The target is the bacterial regulatory protein ArsR: MSPRRSSPKPQAKAKIFAALGDETRLSLLVRLSDGQRQSIAQLTEGSKLTRQAVTKHLRILERVRIVHSTRAGRESLFEFNPKPLDELKRYLDLVSERWDQTLSRLKSFVEINEE

The starting minibinder: SNPVYIVYDQVARLALKIANKKLDIYKLAKKRPGLSKKRMEYMEQLVSYANQLIRVVAKGGAKAIRKIEKIIAKLQKTIDAFFAVQ

Predicted structure:
């Protein structure tokens, strides 16, 4: 159920937006969102990035919990976690409702003297 | 069905909704005599931000999300100022 009384915290959502706002990081995330767990080596092989750059981007995504890693033998496999994006969707729905109200108020104000 | 693209699409649709509604409201405001000079200045500023939103959505890309968020914040601030005019 959407918690209408408890609006999402803007600072937490800003960190998620920042994590999504890099073209390279977005490309890596799209590859992970296809459902396969992938190692740093696999993600590096499929990109024009160095292993160090891939690691850096994955750490940024992991800090906002959009990905998480698990150990499989001797390597860490990274997996997409949709929960922060689902929360962001709900936040965007609330923002959209708030903007509907704001724009309706503005429209009514400018129409008030039309008779 | 990709959740990343769904978020991008949702942000873009929100931005275009805000921009298009602002342009429609501006047309109504131009027809209304008696809006204060300050309020018309804020309406013109809102149109400028709406045009920026349209351009940013049209360019797309990963940087668009951050730019859209910042422009929407400026729109909110300008609307608050519009209603605060004495």
């Amino acid at each position: 159920m959407s918690p209408r009384r408890s609006s999402p915290k803007p600072q937490a959502k800003a960190k998620i937006f920042a994590a999504l706002g890099d073209e390279t990081r977005l490309s890596l995330l799209v590859r992970l969102s296809d459902g396969q767990r992938q190692s740093i080596a696999q993600l590096t092989e499929g990109s024009k990035l160095t292993r160090q750059a891939v690691t850096k981007h994955l750490r940024i995504l992991e800090r906002v919990r959009i990905v998480h890693s698990t150990r499989a033998g001797r390597e860490s496999l990274f997996e997409f976690n949709p929960k922060p994006l689902d929360e962001l969707k709900r936040y965007l729905d609330l923002v959209s409702e708030r903007w509907d109200q704001t724009l309706s108020r503005l429209k009514s104000f400018v129409e008030i003297n039309e008779e | 069905s990709n959740p990343v693209y769904i978020v991008y699409d949702q942000v873009a649709r929100l931005a275009l909704k805000i921009a298009n509604k602002k342009l429609d409201i501006y047309k109504l405001a131009k027809k209304r005599p008696g809006l204060s000079k300050k309020r018309m200045e804020y309406m013109e500023q809102l149109v400028s931000y709406a045009n920026q939103l349209i351009r940013v959505v049209a360019k797309g890309g990963a940087k668009a999300i951050r730019k859209i968020e910042k422009i929407i914040a400026k729109l909110q601030k300008t609307i608050d100022a519009f209603f605060a005019v004495q």

Every structure and binding outcome here is a prediction from a modeled interface, not a measurement.

Adding A62K+F82L to the binder should make binding much weaker. In the parent sequence, A62 sits against target D22 and E23, and F82 against target L106 and F109, at opposite ends of binder helix 3. The mutant cannot be placed reliably on the target. Lysine may be too long despite its acidic neighbors, or leucine may cover the hydrophobic patch poorly.

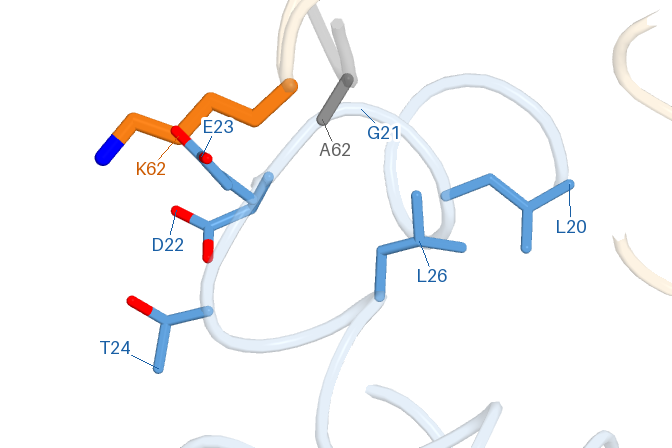
A62K overlaid on the parent pose near target D22 and E23, with the old side chain gray, the new one orange and target residues blue. Dashes in these pictures mark polar contacts in a single prediction; a bond that most other predictions lack is treated as absent in the text.

Carrying P3A+V7I, the modeled complex appears about as stable as with the parent sequence. In binder helix 1, alanine still touches target F80, while isoleucine keeps target L85 and L88 and also reaches K89. Binder V4 loses target F80. This looks like an even trade, and neither edit is kept.

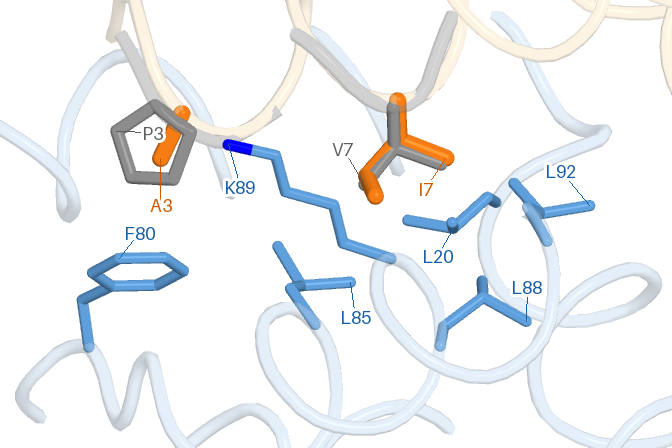
P3A+V7I with target F80, L85, L88 and K89.

With Y5L, predicted binding is essentially unaffected. The helix 1 tyrosine rests on target V30, whereas leucine finds no lasting partner, so that contact seems to contribute little. Y5 stays.

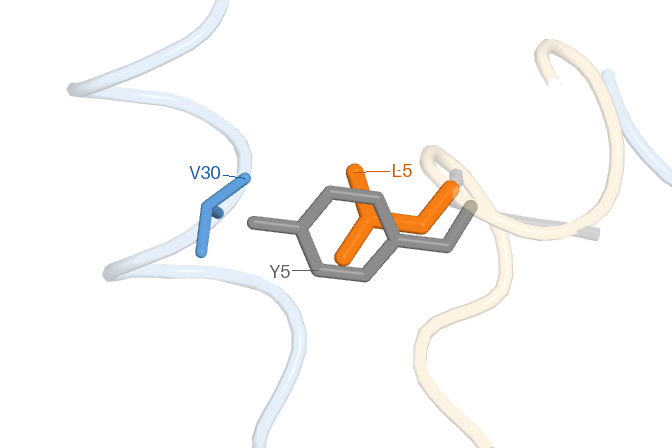
Y5L beside target V30.

The computed outcome for N2L is roughly flat. The binder's N-terminal loop gives up its hydrogen bond to target S33, and binder V4 slips off target F80. Both contacts appear dispensable, and the parent sequence stands.

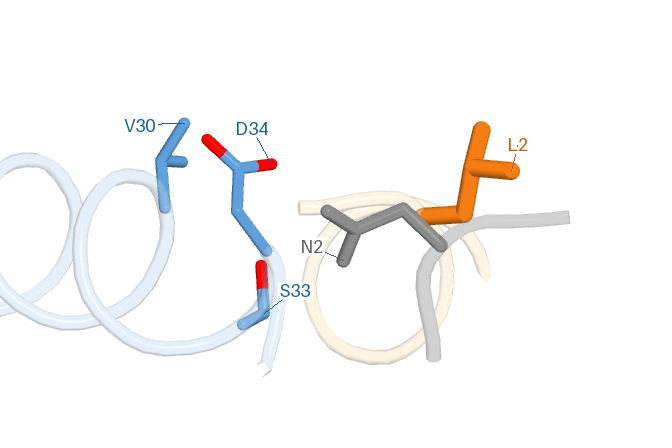
N2L near target V30, S33 and D34.

Introducing R66L should make binding much tighter. Arginine in helix 3 touches only target A18, while leucine lies against F17, A18 and G21. Neighboring binder I65 also gains target L20, although binder I6 loses its hold on target K89. A compact hydrocarbon probably suits this nonpolar surface better than a long, charged side chain that is costly to bury. R66L joins the parent sequence.

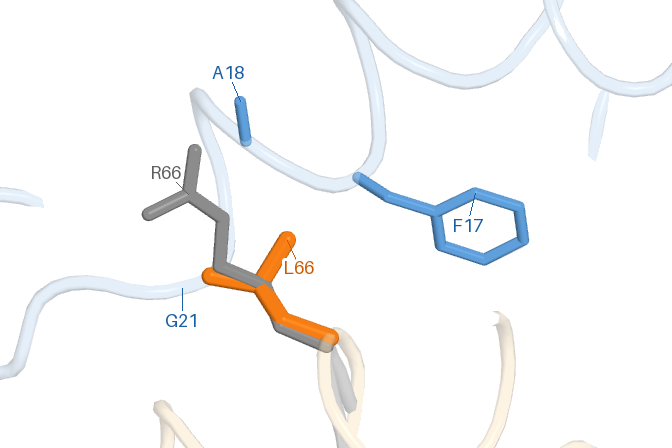
R66L with target F17, A18 and G21.

With L28F+R39V, the modeled complex looks far less stable. In the parent sequence, L28 in helix 1 lies along target K107 and E111, and R39 in helix 2 meets target F109. The mutant has no dependable binding mode and is dropped. The rigid ring might crowd its neighbors, or valine, a poor helix former, might unsettle helix 2.

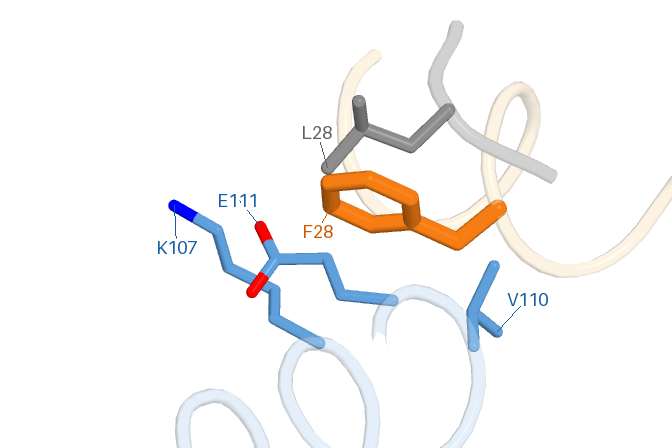
L28F near target K107, V110 and E111.

As for R39D, predicted binding hardly changes. Aspartate lets go of target F109, as does binder L35, and binder M43 loses target L106. Binder Q86 picks up F109, perhaps compensating. The edit is not kept, but tolerance here casts suspicion on L28F in the previous mutant, without clearing valine.

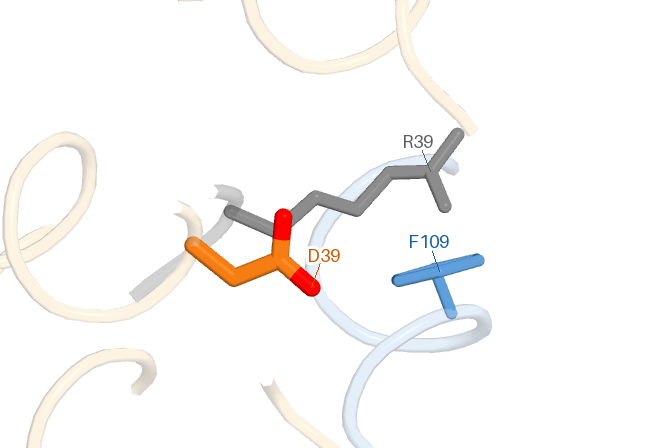
R39D beside target F109.

Against the parent sequence, I79W computes as strongly negative for binding. The helix 3 isoleucine fits against target W99 and T102, and tryptophan leaves no trustworthy model of the complex. The likely reason is that an indole needs more room than these closely packed helices offer. I79 stays.

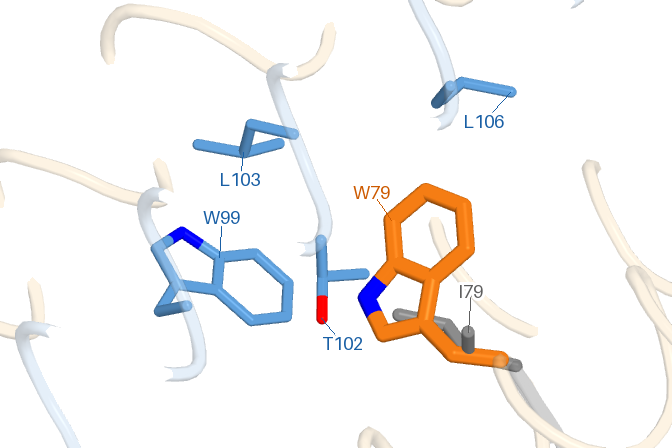
I79W among target W99, T102, L103 and L106.

Putting I65Q+F82D into the binder should weaken binding greatly. Binder I65 normally covers target F17 and L20, and F82 covers target L106 and F109. The mutant has no convincing placement and is set aside. Both edits put polar groups against hydrophobic patches, where they would probably shed water without finding partners, so either could be responsible.

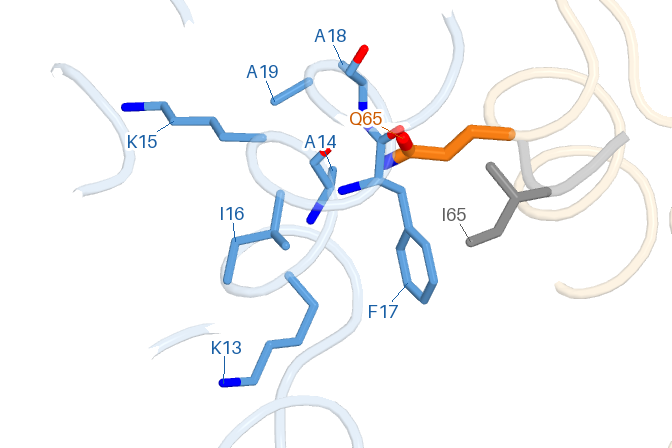
I65Q overlaid on the parent pose near target A14, F17 and A18.

Carrying Q10N+K17Y, the complex is predicted to be less stable. In helix 1, Q10 hydrogen-bonds to target D93 and the K89 backbone and touches L92; the shorter asparagine merely leans on K89. Binder K17 has a hydrogen bond to target S96 and a salt bridge to D100; tyrosine exchanges these for a hydrogen bond to D100 and packing with D100 and L103. Farther off, binder R32 loses target F109 and V110. Reach and charge plausibly both matter, and neither edit is kept.

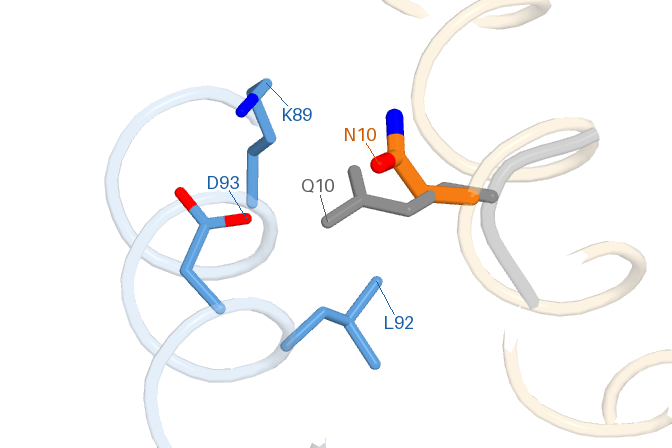
Q10N with target K89, L92 and D93.

With I25Q+A62H, predicted binding suffers badly. I25 in helix 1 nestles among target L103, L106, K107 and V110, while binder A62 is close enough to target E23 for a backbone hydrogen bond. No reliable complex emerges, and the parent sequence stands. Burying an amide could be the problem, as could bulk at position 62, which would also fit the A62K mutant.

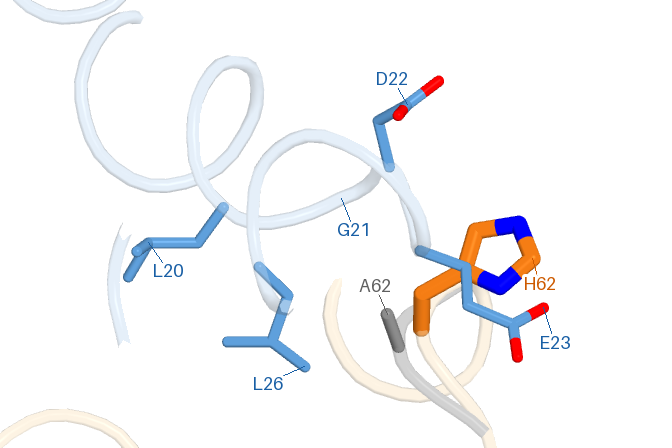
A62H near target D22, E23 and L26.

The computed result for N2V+F82L is strongly negative, and the pair is dropped. The modeled arrangement is too uncertain to show what becomes of the contacts with target S33, L106 and F109. Since N2L loses the S33 bond harmlessly, and every mutant that replaces binder F82 fares very poorly, F82L is the likelier cause, though it is never tested alone.

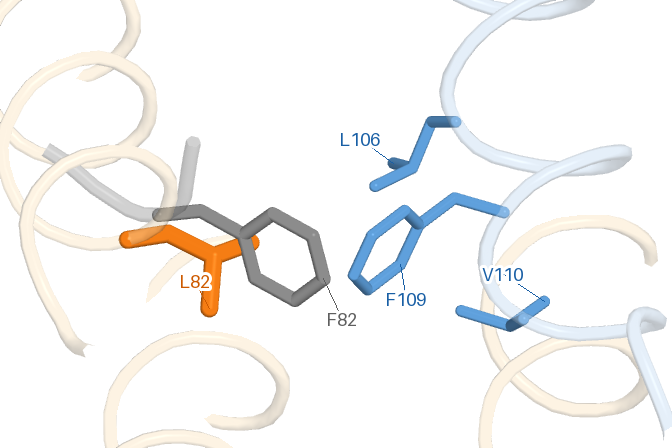
F82L overlaid on the parent pose near target L106, F109 and V110.

Adding K21Q should make binding weaker. The helix 1 glutamine keeps lysine's contact with target L103 and gains a hydrogen bond to target W99. However, binder I72 loses its packing against that tryptophan. The new bond may not repay the disturbed packing or the lost charge, even with binder I6 back on target K89. K21 stays.

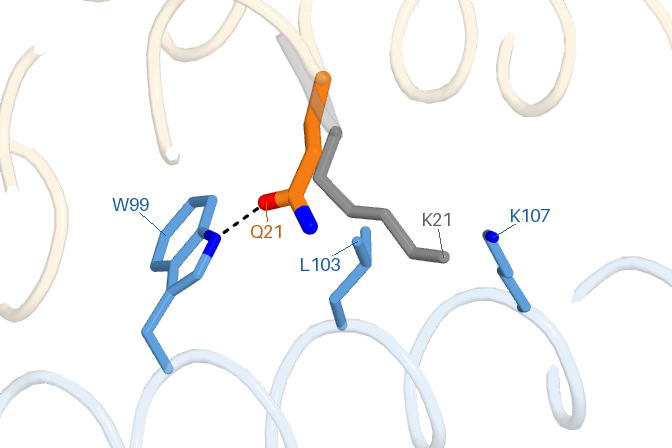
K21Q with target W99, L103 and K107.

Bearing L14F+I65L, the modeled complex appears far less stable. In helix 1, phenylalanine keeps target S96 and adds V95 and W99, while leucine at 65 retains target F17 and L20. The only loss is binder Y8's packing with target L20, so the contacts do not really explain a drop this large. Neither edit is kept.

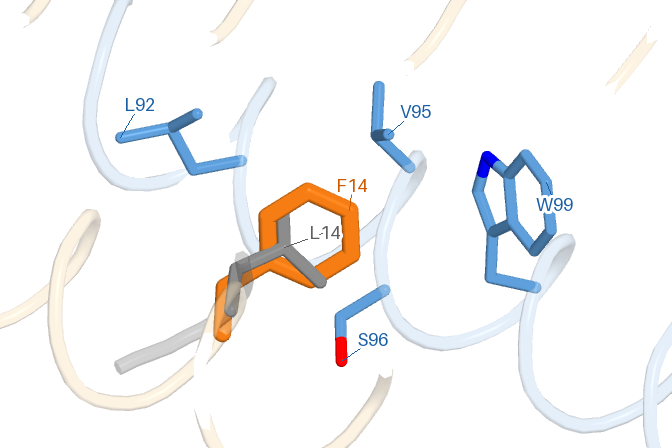
L14F among target L92, V95, S96 and W99.

With I6E+R32N, predicted binding improves greatly. I6 in helix 1 only grazes target K89, whereas glutamate forms a salt bridge with it. In the loop after that helix, R32 hydrogen-bonds to the backbone of target F109 and I112 and touches V110; asparagine instead bonds to the V110 backbone and rests on I112. Charge pairing and a shorter, less flexible hydrogen-bond partner could both help, but their shares cannot be separated. Both enter the parent sequence.

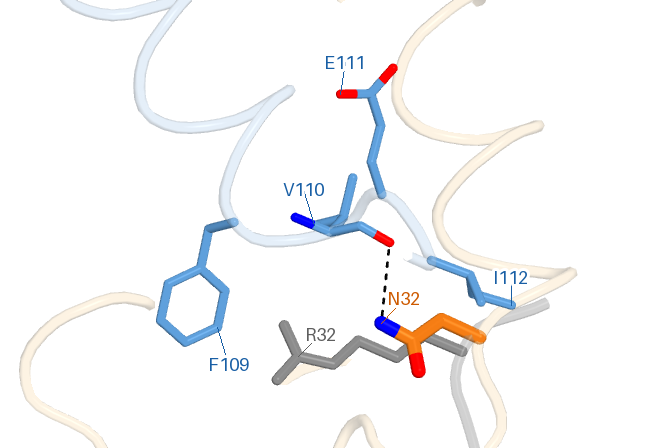
R32N beside target F109, V110, E111 and I112.

Against that parent sequence, E69Q+L75I computes as positive for binding. Both helix 3 positions keep their partners, target F17 for 69 and target W99 for 75, so the contacts alone give no explanation. Removing a charge beside an aromatic ring may help, or isoleucine may fit the tryptophan better. Both edits are kept.

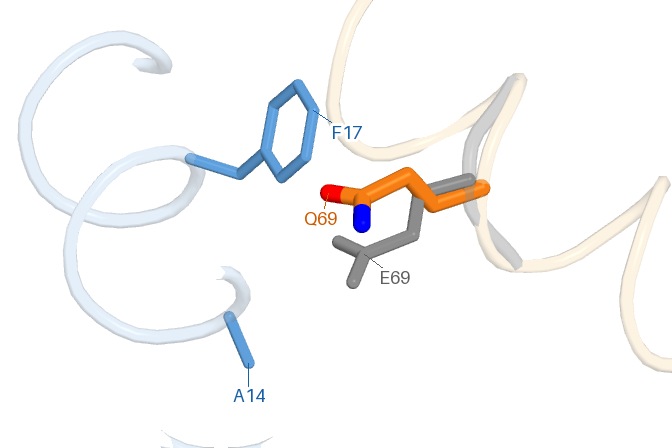
E69Q near target A14 and F17.

The best design overall carries I6E+R32N+R66L+E69Q+L75I and is predicted to bind far better than the start: SNPVYEVYDQVARLALKIANKKLDIYKLAKKNPGLSKKRMEYMEQLVSYANQLIRVVAKGGAKAILKIQKIIAKIQKTIDAFFAVQ

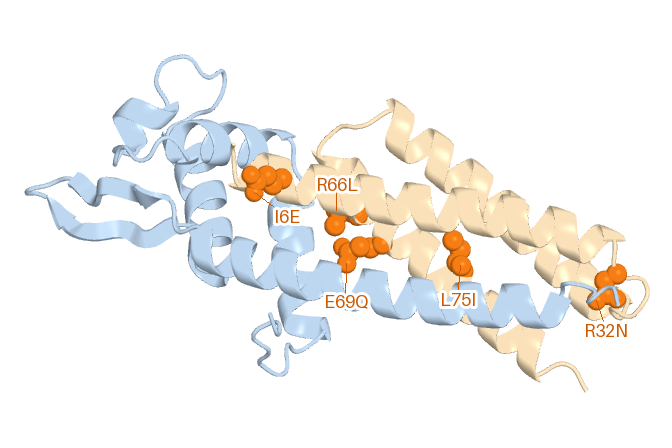
The final complex, with the target pale blue, the binder pale orange and side chains that differ from the start as orange spheres.

For this target, the predictions favor a binder whose first and third helices cover three hydrophobic areas. Around target F17 and L20, they favor leucine at binder position 66, the only gain traced to a single edit, alongside I65 and possibly a neutral residue at 69. Around target W99, they favor aliphatic side chains at binder 72, 75 and 79. Along target L103 to V110, they favor keeping binder I25 and the aromatic F82, and probably L28, though that evidence comes from paired edits.

The preferred polar side chains on the binder are glutamate at 6 for target K89, glutamine at 10 for target D93, lysine at 17 for target D100, lysine at 21 beside target L103, and asparagine at 32 for the target V110 backbone. Binder positions 2, 3, 5, 7 and 39 each tolerate at least one substitution. The predictions argue against tryptophan at 79 and, less directly, against extra bulk at 14, 28 or 62 and polar groups at 25, 65 or 82.